# Fitting a nanobody to a restriction endonuclease

A phenylalanine on a helix, with methionines and basic side chains nearby, marked this site on a restriction endonuclease from unclassified Eubacteriales. The binder was a nanobody. All structures and binding outcomes here were computed, not measured.

Target sequence: MDGREFERFCAMLLQKNGFTKVQLTQASGDQGVDILAEKGGVQYAIQCKCYSSDLGNTPVQEVNAGRMIYGRHVGVVMTNRYFTRGAKEAAAQTNVLLWDRDTMKDFMRNI

Starting nanobody: QVQLQESGGGLVQPGGSLRLSCAASGTTVSKTAFGWYRQAPGKERELVASILSEGFTLYAESVEGRFTISRDNVKNTLYLQMNSLKPEDTAMYYCRDYFRDSWGQGTQVTVSS

Folding the sequences together gives this model.
Amino acid sequence: MDGREFERFCAMLLQKNGFTKVQLTQASGDQGVDILAEKGGVQYAIQCKCYSSDLGNTPVQEVNAGRMIYGRHVGVVMTNRYFTRGAKEAAAQTNVLLWDRDTMKDFMRNI
Amino acid sequence: QVQLQESGGGLVQPGGSLRLSCAASGTTVSKTAFGWYRQAPGKERELVASILSEGFTLYAESVEGRFTISRDNVKNTLYLQMNSLKPEDTAMYYCRDYFRDSWGQGTQVTVSS
Repeated sequence: MDGREFERFCAMLLQKNGFTKVQLTQASGDQGVDILAEKGGVQYAIQCKCYSSDLGNTPVQEVNAGRMIYGRHVGVVMTNRYFTRGAKEAAAQTNVLLWDRDTMKDFMRNI
Repeated sequence: QVQLQESGGGLVQPGGSLRLSCAASGTTVSKTAFGWYRQAPGKERELVASILSEGFTLYAESVEGRFTISRDNVKNTLYLQMNSLKPEDTAMYYCRDYFRDSWGQGTQVTVSS
């Protein structure tokens, strides 16, 4: 498993899709945030997860806390998989977006 | 300094198969991310497949189920297995190291009856 490599790939996807000031955080999972980025005046804190199964609500809670620590407008969980109902419910109650495999495919059209 | 060298292209009938190879030097295929791209005459270069690690691969919809990206960490080589080839797959195929934004020279695949 190579979570840091996945984070680097996600950062490159964002750079190629109009995001600016794209930065990897110092270490994987720092404060629940792997990437900082901006687009259209919106500041993002992004957690990247490369799992073998669908993601539950824990990454949503982690990135929401992390976005507040980094002073960002929106948190994101970005993954090569999909999200459970629990993750979707948690995101609906927070400023967290869920970028699943289909979202990654859309970003990949531009690299 | 990264160098990527593609091979394995050629002329093939519809329904046929080819395996493309991309020999890498100056980088370790197991520790970085790679992709295969193609460019048909008069069209823009498009992503075909990506690999980041074992078990994490992504494919364009047009090739999913027919093409398989893989790597051999001992030979430091990437592969694209192309099955059930169609005339629409005719293109120059390139491999790319994503972190260094380095490209190979390309190998031609022509699918013709």

Numbering runs sequentially along each chain. At the start, the binder's CDR2 residues Leu52, Phe56 and Leu58 lay against target Phe6, Phe9, Met104 and Met108, while CDR3 Tyr98 met target Phe9, Met12 and Ile111. Every edit was made in the binder, and each mutant was compared with the current lead.

## 1. A33H and T57Y

A33H with T57Y rendered the binder far less potent in the prediction. CDR1 Ala33 had only grazed target Phe9, as CDR2 Thr57 had target Arg101. The mutant found no reliable pose. Either larger ring may have crowded the interface, and the starting design remained the lead.

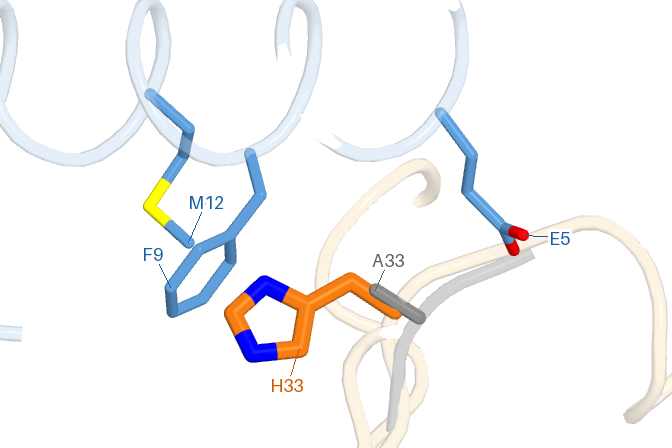
A33H is overlaid on the earlier pose near target Glu5, Phe9 and Met12, with the old side chain gray, the new one orange and target residues blue. In every panel, a dashed line is a polar contact in that particular model; the description keeps to bonds found in a majority of the models.

## 2. L58F and R96Y

Think of L58F with R96Y as a large upgrade to predicted binding. Leu58 had touched only target Met108; Phe58 also reached Asn80, Arg101, Met104 and Lys105. In CDR3, Tyr96 rested on target Ile111, which arginine had merely brushed. Both rings plausibly buried more nonpolar surface, though their contributions could not be separated. Both edits entered the current lead.

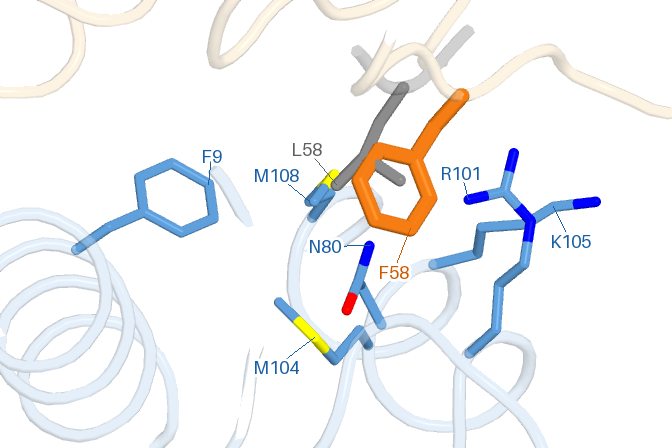
L58F is shown with target Asn80, Arg101, Met104, Lys105 and Met108.

## 3. A33L and Y98W

A33L with Y98W likely disfavored complex formation strongly, according to the model. Ala33 now sat against target Phe9, and Tyr98 spanned Phe9, Met12 and Ile111. No dependable pose emerged. Both replacements were hydrophobic but larger, suggesting limited room around target Phe9.

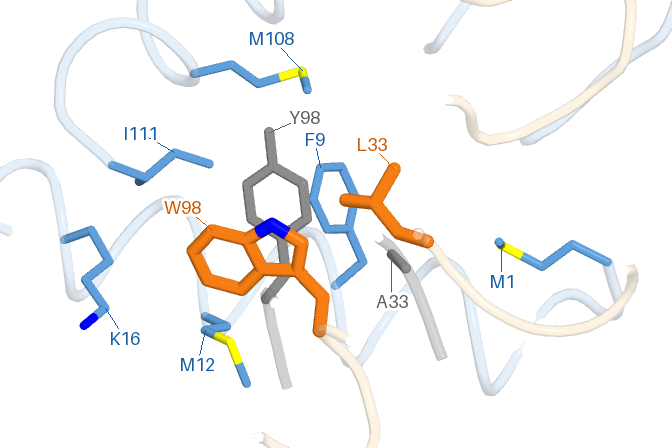
Y98W and A33L are shown with target Phe9, Met12 and Ile111.

## 4. Y96F and Y98S

The Y96F/Y98S mutant's predicted affinity sank far below that of the current lead, with no credible pose. Both tyrosines had contacted target Ile111. Position 96 lost only a hydroxyl, whereas position 98 lost the ring that also covered target Phe9 and Met12, making Y98S the likelier cause.

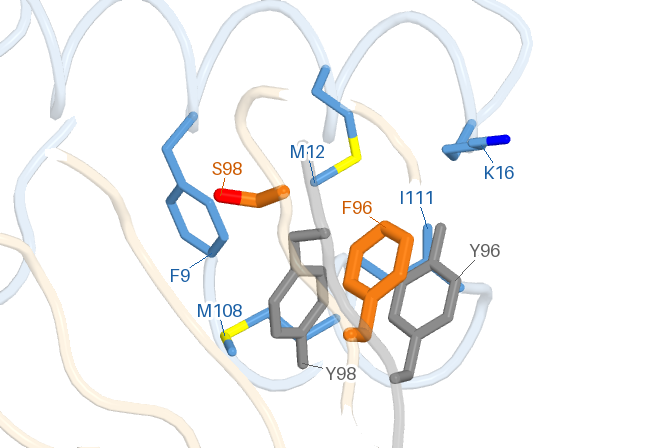
Y98S and Y96F are shown with target Phe9, Met12 and Ile111.

## 5. T57I and F58M

With T57I and F58M present, the binder's hold was predicted to loosen. Ile57 kept its hydrogen bond to target Arg101, a bond made through the binder's backbone. Met58 retained target Arg101, Lys105 and Met108 but lost Asn80 and Met104, so the flexible chain seemed to cover less than the ring had.

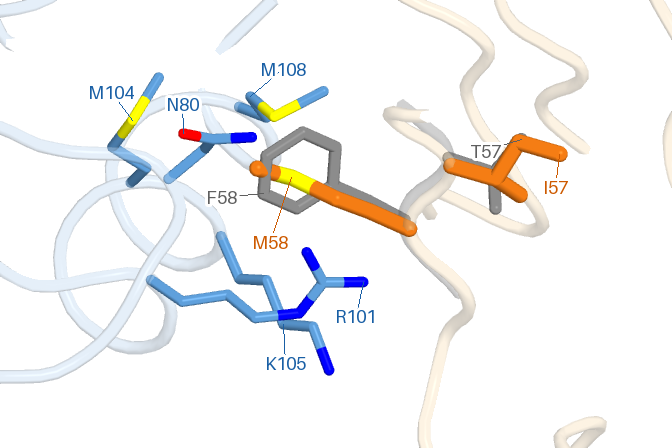
F58M and T57I are shown with target Asn80, Arg101, Met104, Lys105 and Met108.

## 6. T57D and Y59F

In this binder, the CDR2 edits T57D and Y59F reduced predicted binding. Both positions kept their backbone hydrogen bonds, to target Arg101 and Lys105 respectively, and the new aspartate formed no salt bridge. Framework Leu47 lost contact with target Arg109, but the contacts offered no clear explanation.

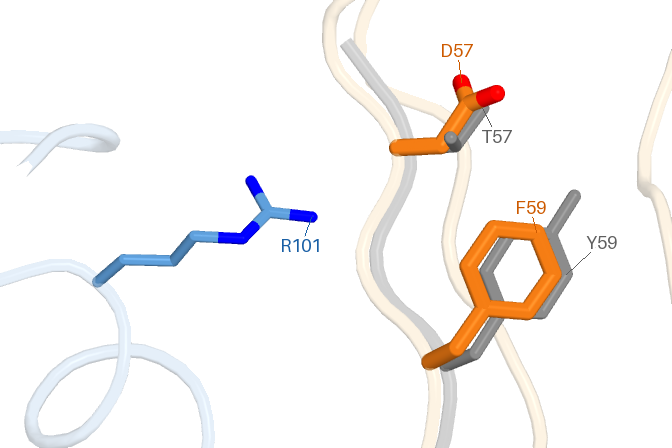
Y59F and T57D are shown with target Arg101.

## 7. L52R and Y59G

L52R with Y59G left the binder far less potent in the model, without a trustworthy pose. Leu52 had nestled among target Met1, Phe6 and Phe9, a nonpolar setting that would compensate poorly for burying a charge. Glycine may also have slackened the backbone that bonded to target Lys105.

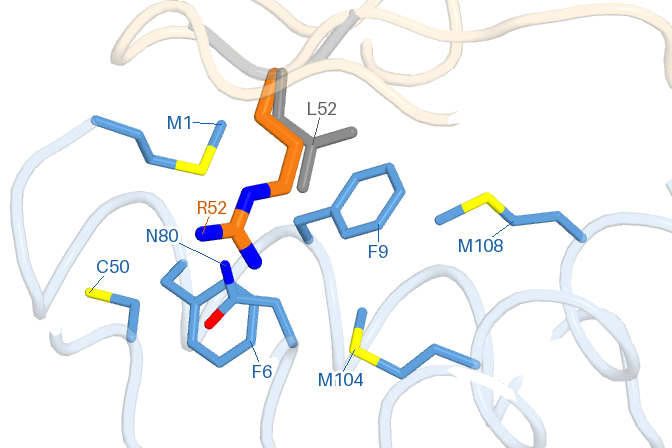
L52R is overlaid on the earlier pose among target Met1, Phe6 and Phe9.

## 8. S50D and L52R

S50D with L52R amounted to a large downgrade in predicted binding. The binder docked differently. CDR2 position 50, formerly just touching target Met108, now hydrogen-bonded to His73. Arg52 bonded to target Gln43, His73 and the Gly71 backbone. The original hydrophobic patch apparently did not suit the added charges.

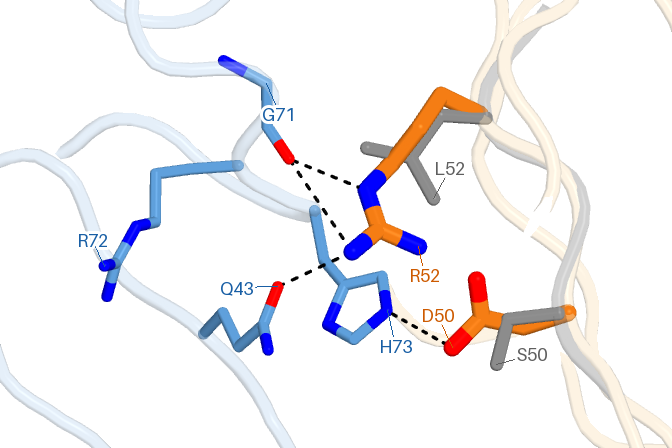
L52R and S50D are shown near target Gln43, Gly71 and His73, with the old binder overlaid on the new pose.

## 9. T57I and F58T

T57I with F58T was predicted to disfavor complex formation strongly. Ile57 kept its backbone bond, but Thr58 touched only target Lys105, and Tyr59 lost its bond to that residue. Mutant 5 differed only in having methionine at 58 and suffered less, suggesting that threonine was too short or too polar here.

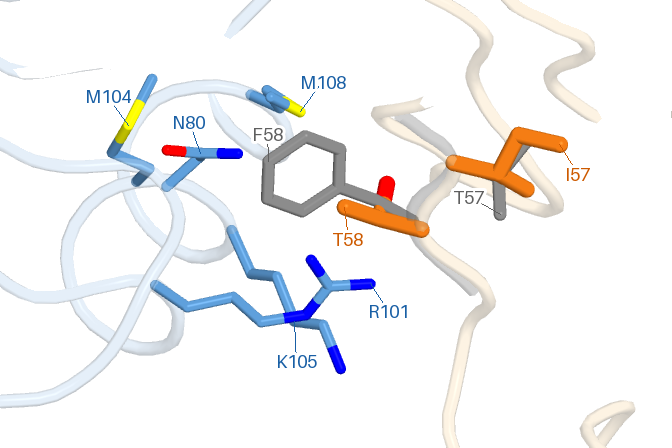
F58T and T57I are shown with target Arg101, Met104, Lys105 and Met108.

## 10. L52G and S53A

The L52G/S53A mutant's computed affinity fell far below that of the current lead, and its pose was uncertain. Glycine removed the side chain that had met target Met1, Phe6 and Phe9. Alanine removed the hydroxyl with which Ser53 had bonded to the target's Met1 backbone. Either loss could have unseated CDR2.

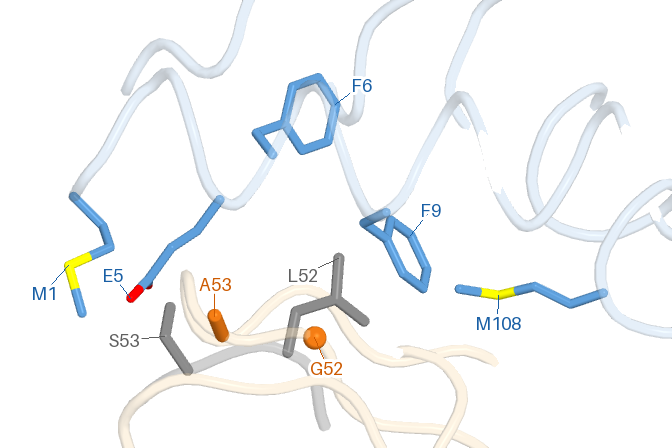
L52G and S53A are shown with target Met1, Phe6 and Phe9.

## 11. A33P and L52V

Given A33P and L52V, the binder's hold was expected to tighten. Pro33 kept alanine's contact with target Phe9 and added Met1. Val52 retained both of those partners but gave up Phe6. Binder Tyr96 also reached target Met12, while Ser53 lost its hydrogen bond. Two compact nonpolar residues may have fitted better together around target Phe9, and both joined the current lead.

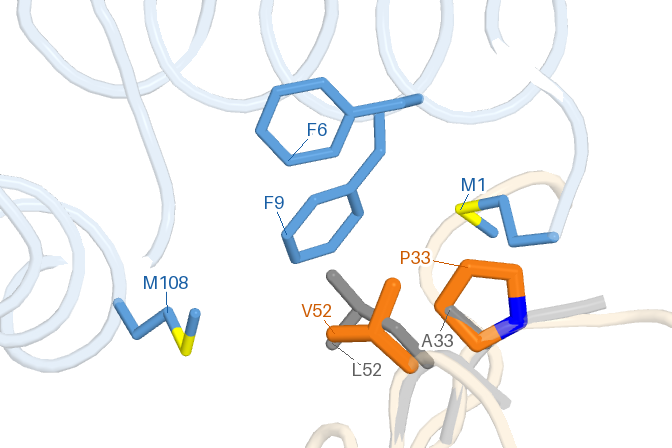
L52V and A33P are shown with target Met1, Phe6 and Phe9.

## 12. V52W and Y98D

V52W with Y98D sharply reduced predicted binding, and no reliable pose remained. Tryptophan probably overfilled valine's place beside target Met1 and Phe9. Aspartate put a charge where tyrosine had covered target Phe9, Met12 and Ile111. Either might have been enough.

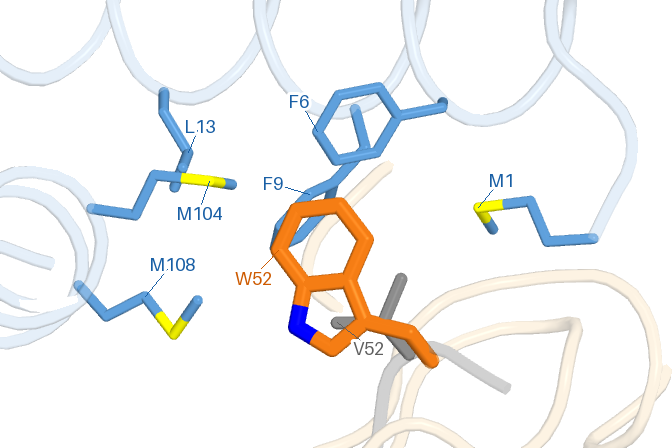
V52W is overlaid on the earlier pose near target Met1, Phe6 and Phe9.

## 13. T57E and F58L

T57E with F58L rendered the binder less potent in the prediction. Glu57 kept the backbone bond to target Arg101 but, like aspartate, made no salt bridge. Leu58 touched the same target residues as Phe58 did in the current lead: Arg101, Lys105 and Met108. Binder Phe56 lost target Cys50, but the cause of the decline remained unclear.

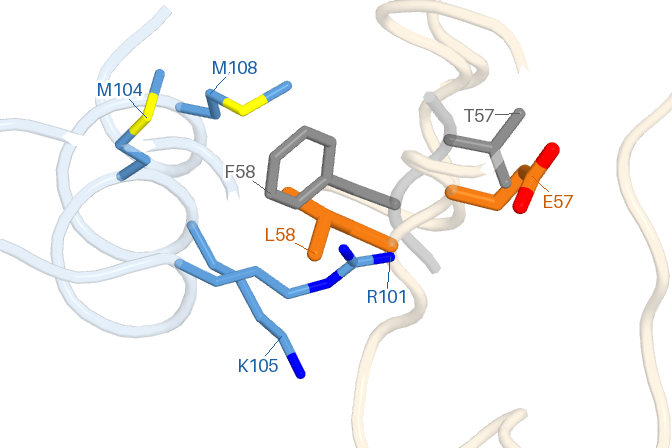
F58L and T57E are shown with target Arg101, Lys105 and Met108.

## 14. T57R and Y98A

Think of T57R with Y98A as a large downgrade to modelled binding. No convincing pose was found. Alanine was presumably too small to cover target Phe9, Met12 and Ile111 as tyrosine had. Arg57 also introduced a positive charge at the position bonded to target Arg101.

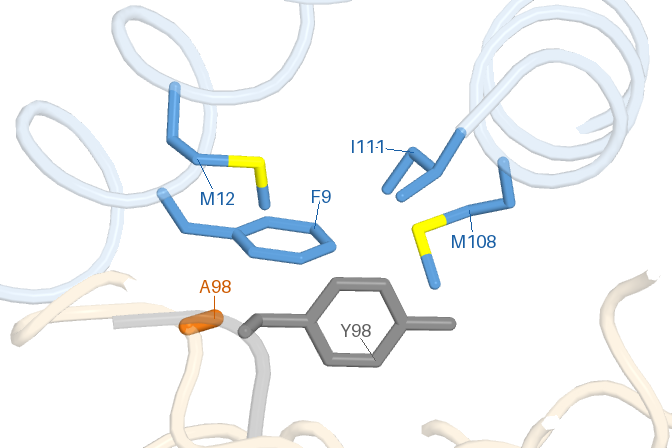
Y98A is shown with target Phe9, Met12, Met108 and Ile111.

## 15. Y59L and Y98R

Y59L with Y98R likely disfavored complex formation strongly, and the model gave no dependable pose. Tyr59 had bonded to target Lys105 through its backbone, which leucine could in principle preserve. Suspicion therefore fell more on Arg98, which replaced a ring on a nonpolar patch with a flexible, charged chain.

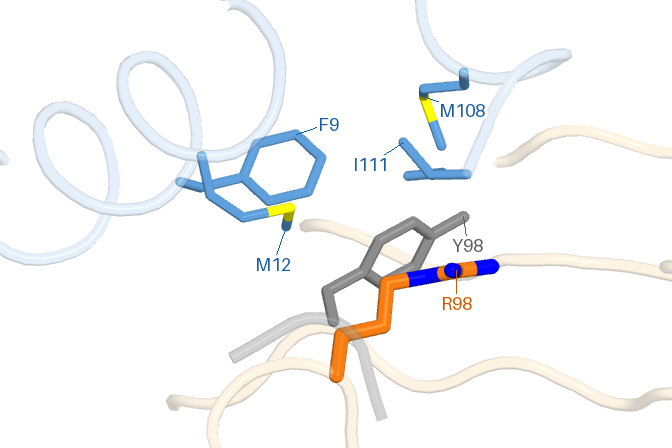
Y98R is shown with target Phe9, Met12, Met108 and Ile111.

## 16. F58T and Y96R

The F58T/Y96R mutant's predicted affinity dropped far below that of the current lead. Thr58 retained only target Met108. Arg96 gave up tyrosine's contacts with target Met12 and Ile111 and lay near Lys16, where like charges probably repelled. The pose shifted, and framework Tyr37 and Arg45 lost their hydrogen bonds to the target backbone.

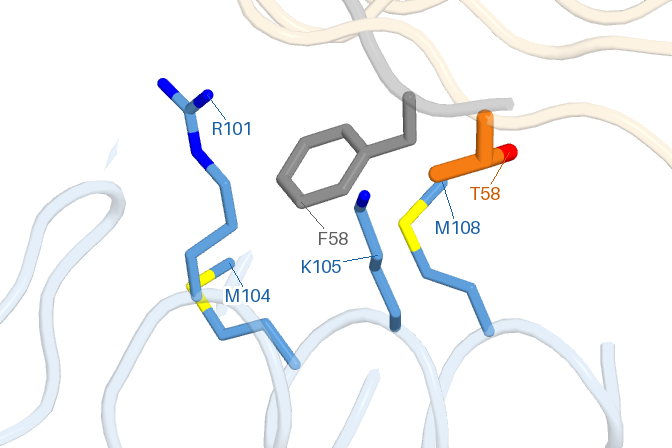
F58T is shown with target Arg101, Met104, Lys105 and Met108.

## 17. F58L and Y59G

With F58L and Y59G present, the modelled hold loosened. Leu58 kept phenylalanine's three partners, and Gly59 kept the backbone bond to target Lys105. Binder Tyr96 lost target Met12. Added flexibility from glycine was a possible cost, but the contacts did not settle the matter.

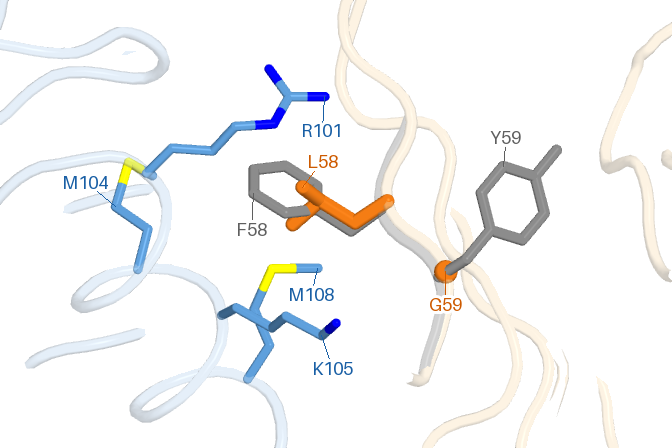
F58L and Y59G are shown with target Arg101, Lys105 and Met108.

## 18. G55L and F58L

In this binder, G55L with F58L boosted predicted binding. CDR2 Gly55 had made no lasting contact. Leu55 lay against the target's loop residues Cys50 and Ser52, and its backbone bonded to target Asn80. Leu58 kept target Lys105 and Met108 but lost Arg101, which binder Phe56 picked up along with Met104. Because F58L had also appeared in two weaker mutants, the new loop contacts were the likelier source of the gain. Both edits were kept.

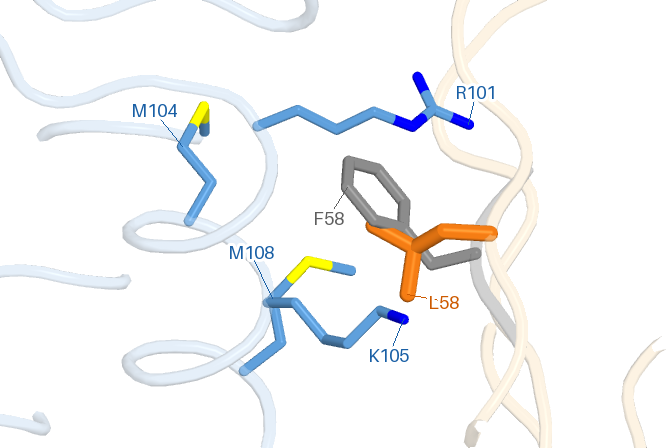
F58L is shown with target Arg101, Met104, Lys105 and Met108.

## The final design

Mutant 18 was the best overall, with a confidently modelled interface and far better predicted binding than the start. It carried A33P, L52V, G55L and R96Y, with position 58 back at leucine.

Final nanobody: QVQLQESGGGLVQPGGSLRLSCAASGTTVSKTPFGWYRQAPGKERELVASIVSELFTLYAESVEGRFTISRDNVKNTLYLQMNSLKPEDTAMYYCYDYFRDSWGQGTQVTVSS

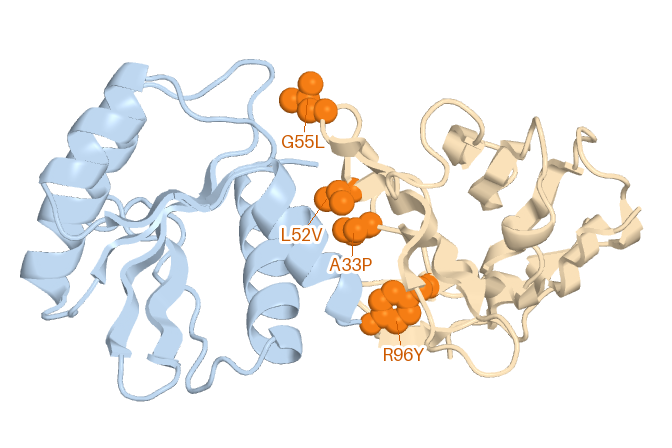
The whole final complex is shown with the target pale blue, the binder pale orange and side chains that differ from the start as orange spheres.

## What the target wants

The predictions favored nonpolar side chains of the right size. Target Met1 and Phe9 suited compact residues at binder positions 33 and 52, best seen with proline and valine. Target Phe9, Met12 and Ile111 suited Tyr98, with Tyr96 sharing the latter two. Every mutant that replaced Tyr98 lost a reliable pose, although each also carried another edit.

Along CDR2, the predictions favored leucine at 55 against the target's loops and leucine or phenylalanine at 58 against target Met108. Phe56, never varied, covered target Phe6 and Met104. Thr57 and Tyr59 bonded to target Arg101 and Lys105 through their backbones, and no mutant that replaced either improved. Framework Tyr37 and Arg45 bonded to the target backbone at Met108 and Ile111, while binder Asp101 formed a salt bridge with target Lys16.

The predictions argued against bulk at binder position 33, glycine or tryptophan at 52, threonine at 58, and charge at 52, 96 or 98. Acids at 57 showed no benefit despite the nearby arginine of the target.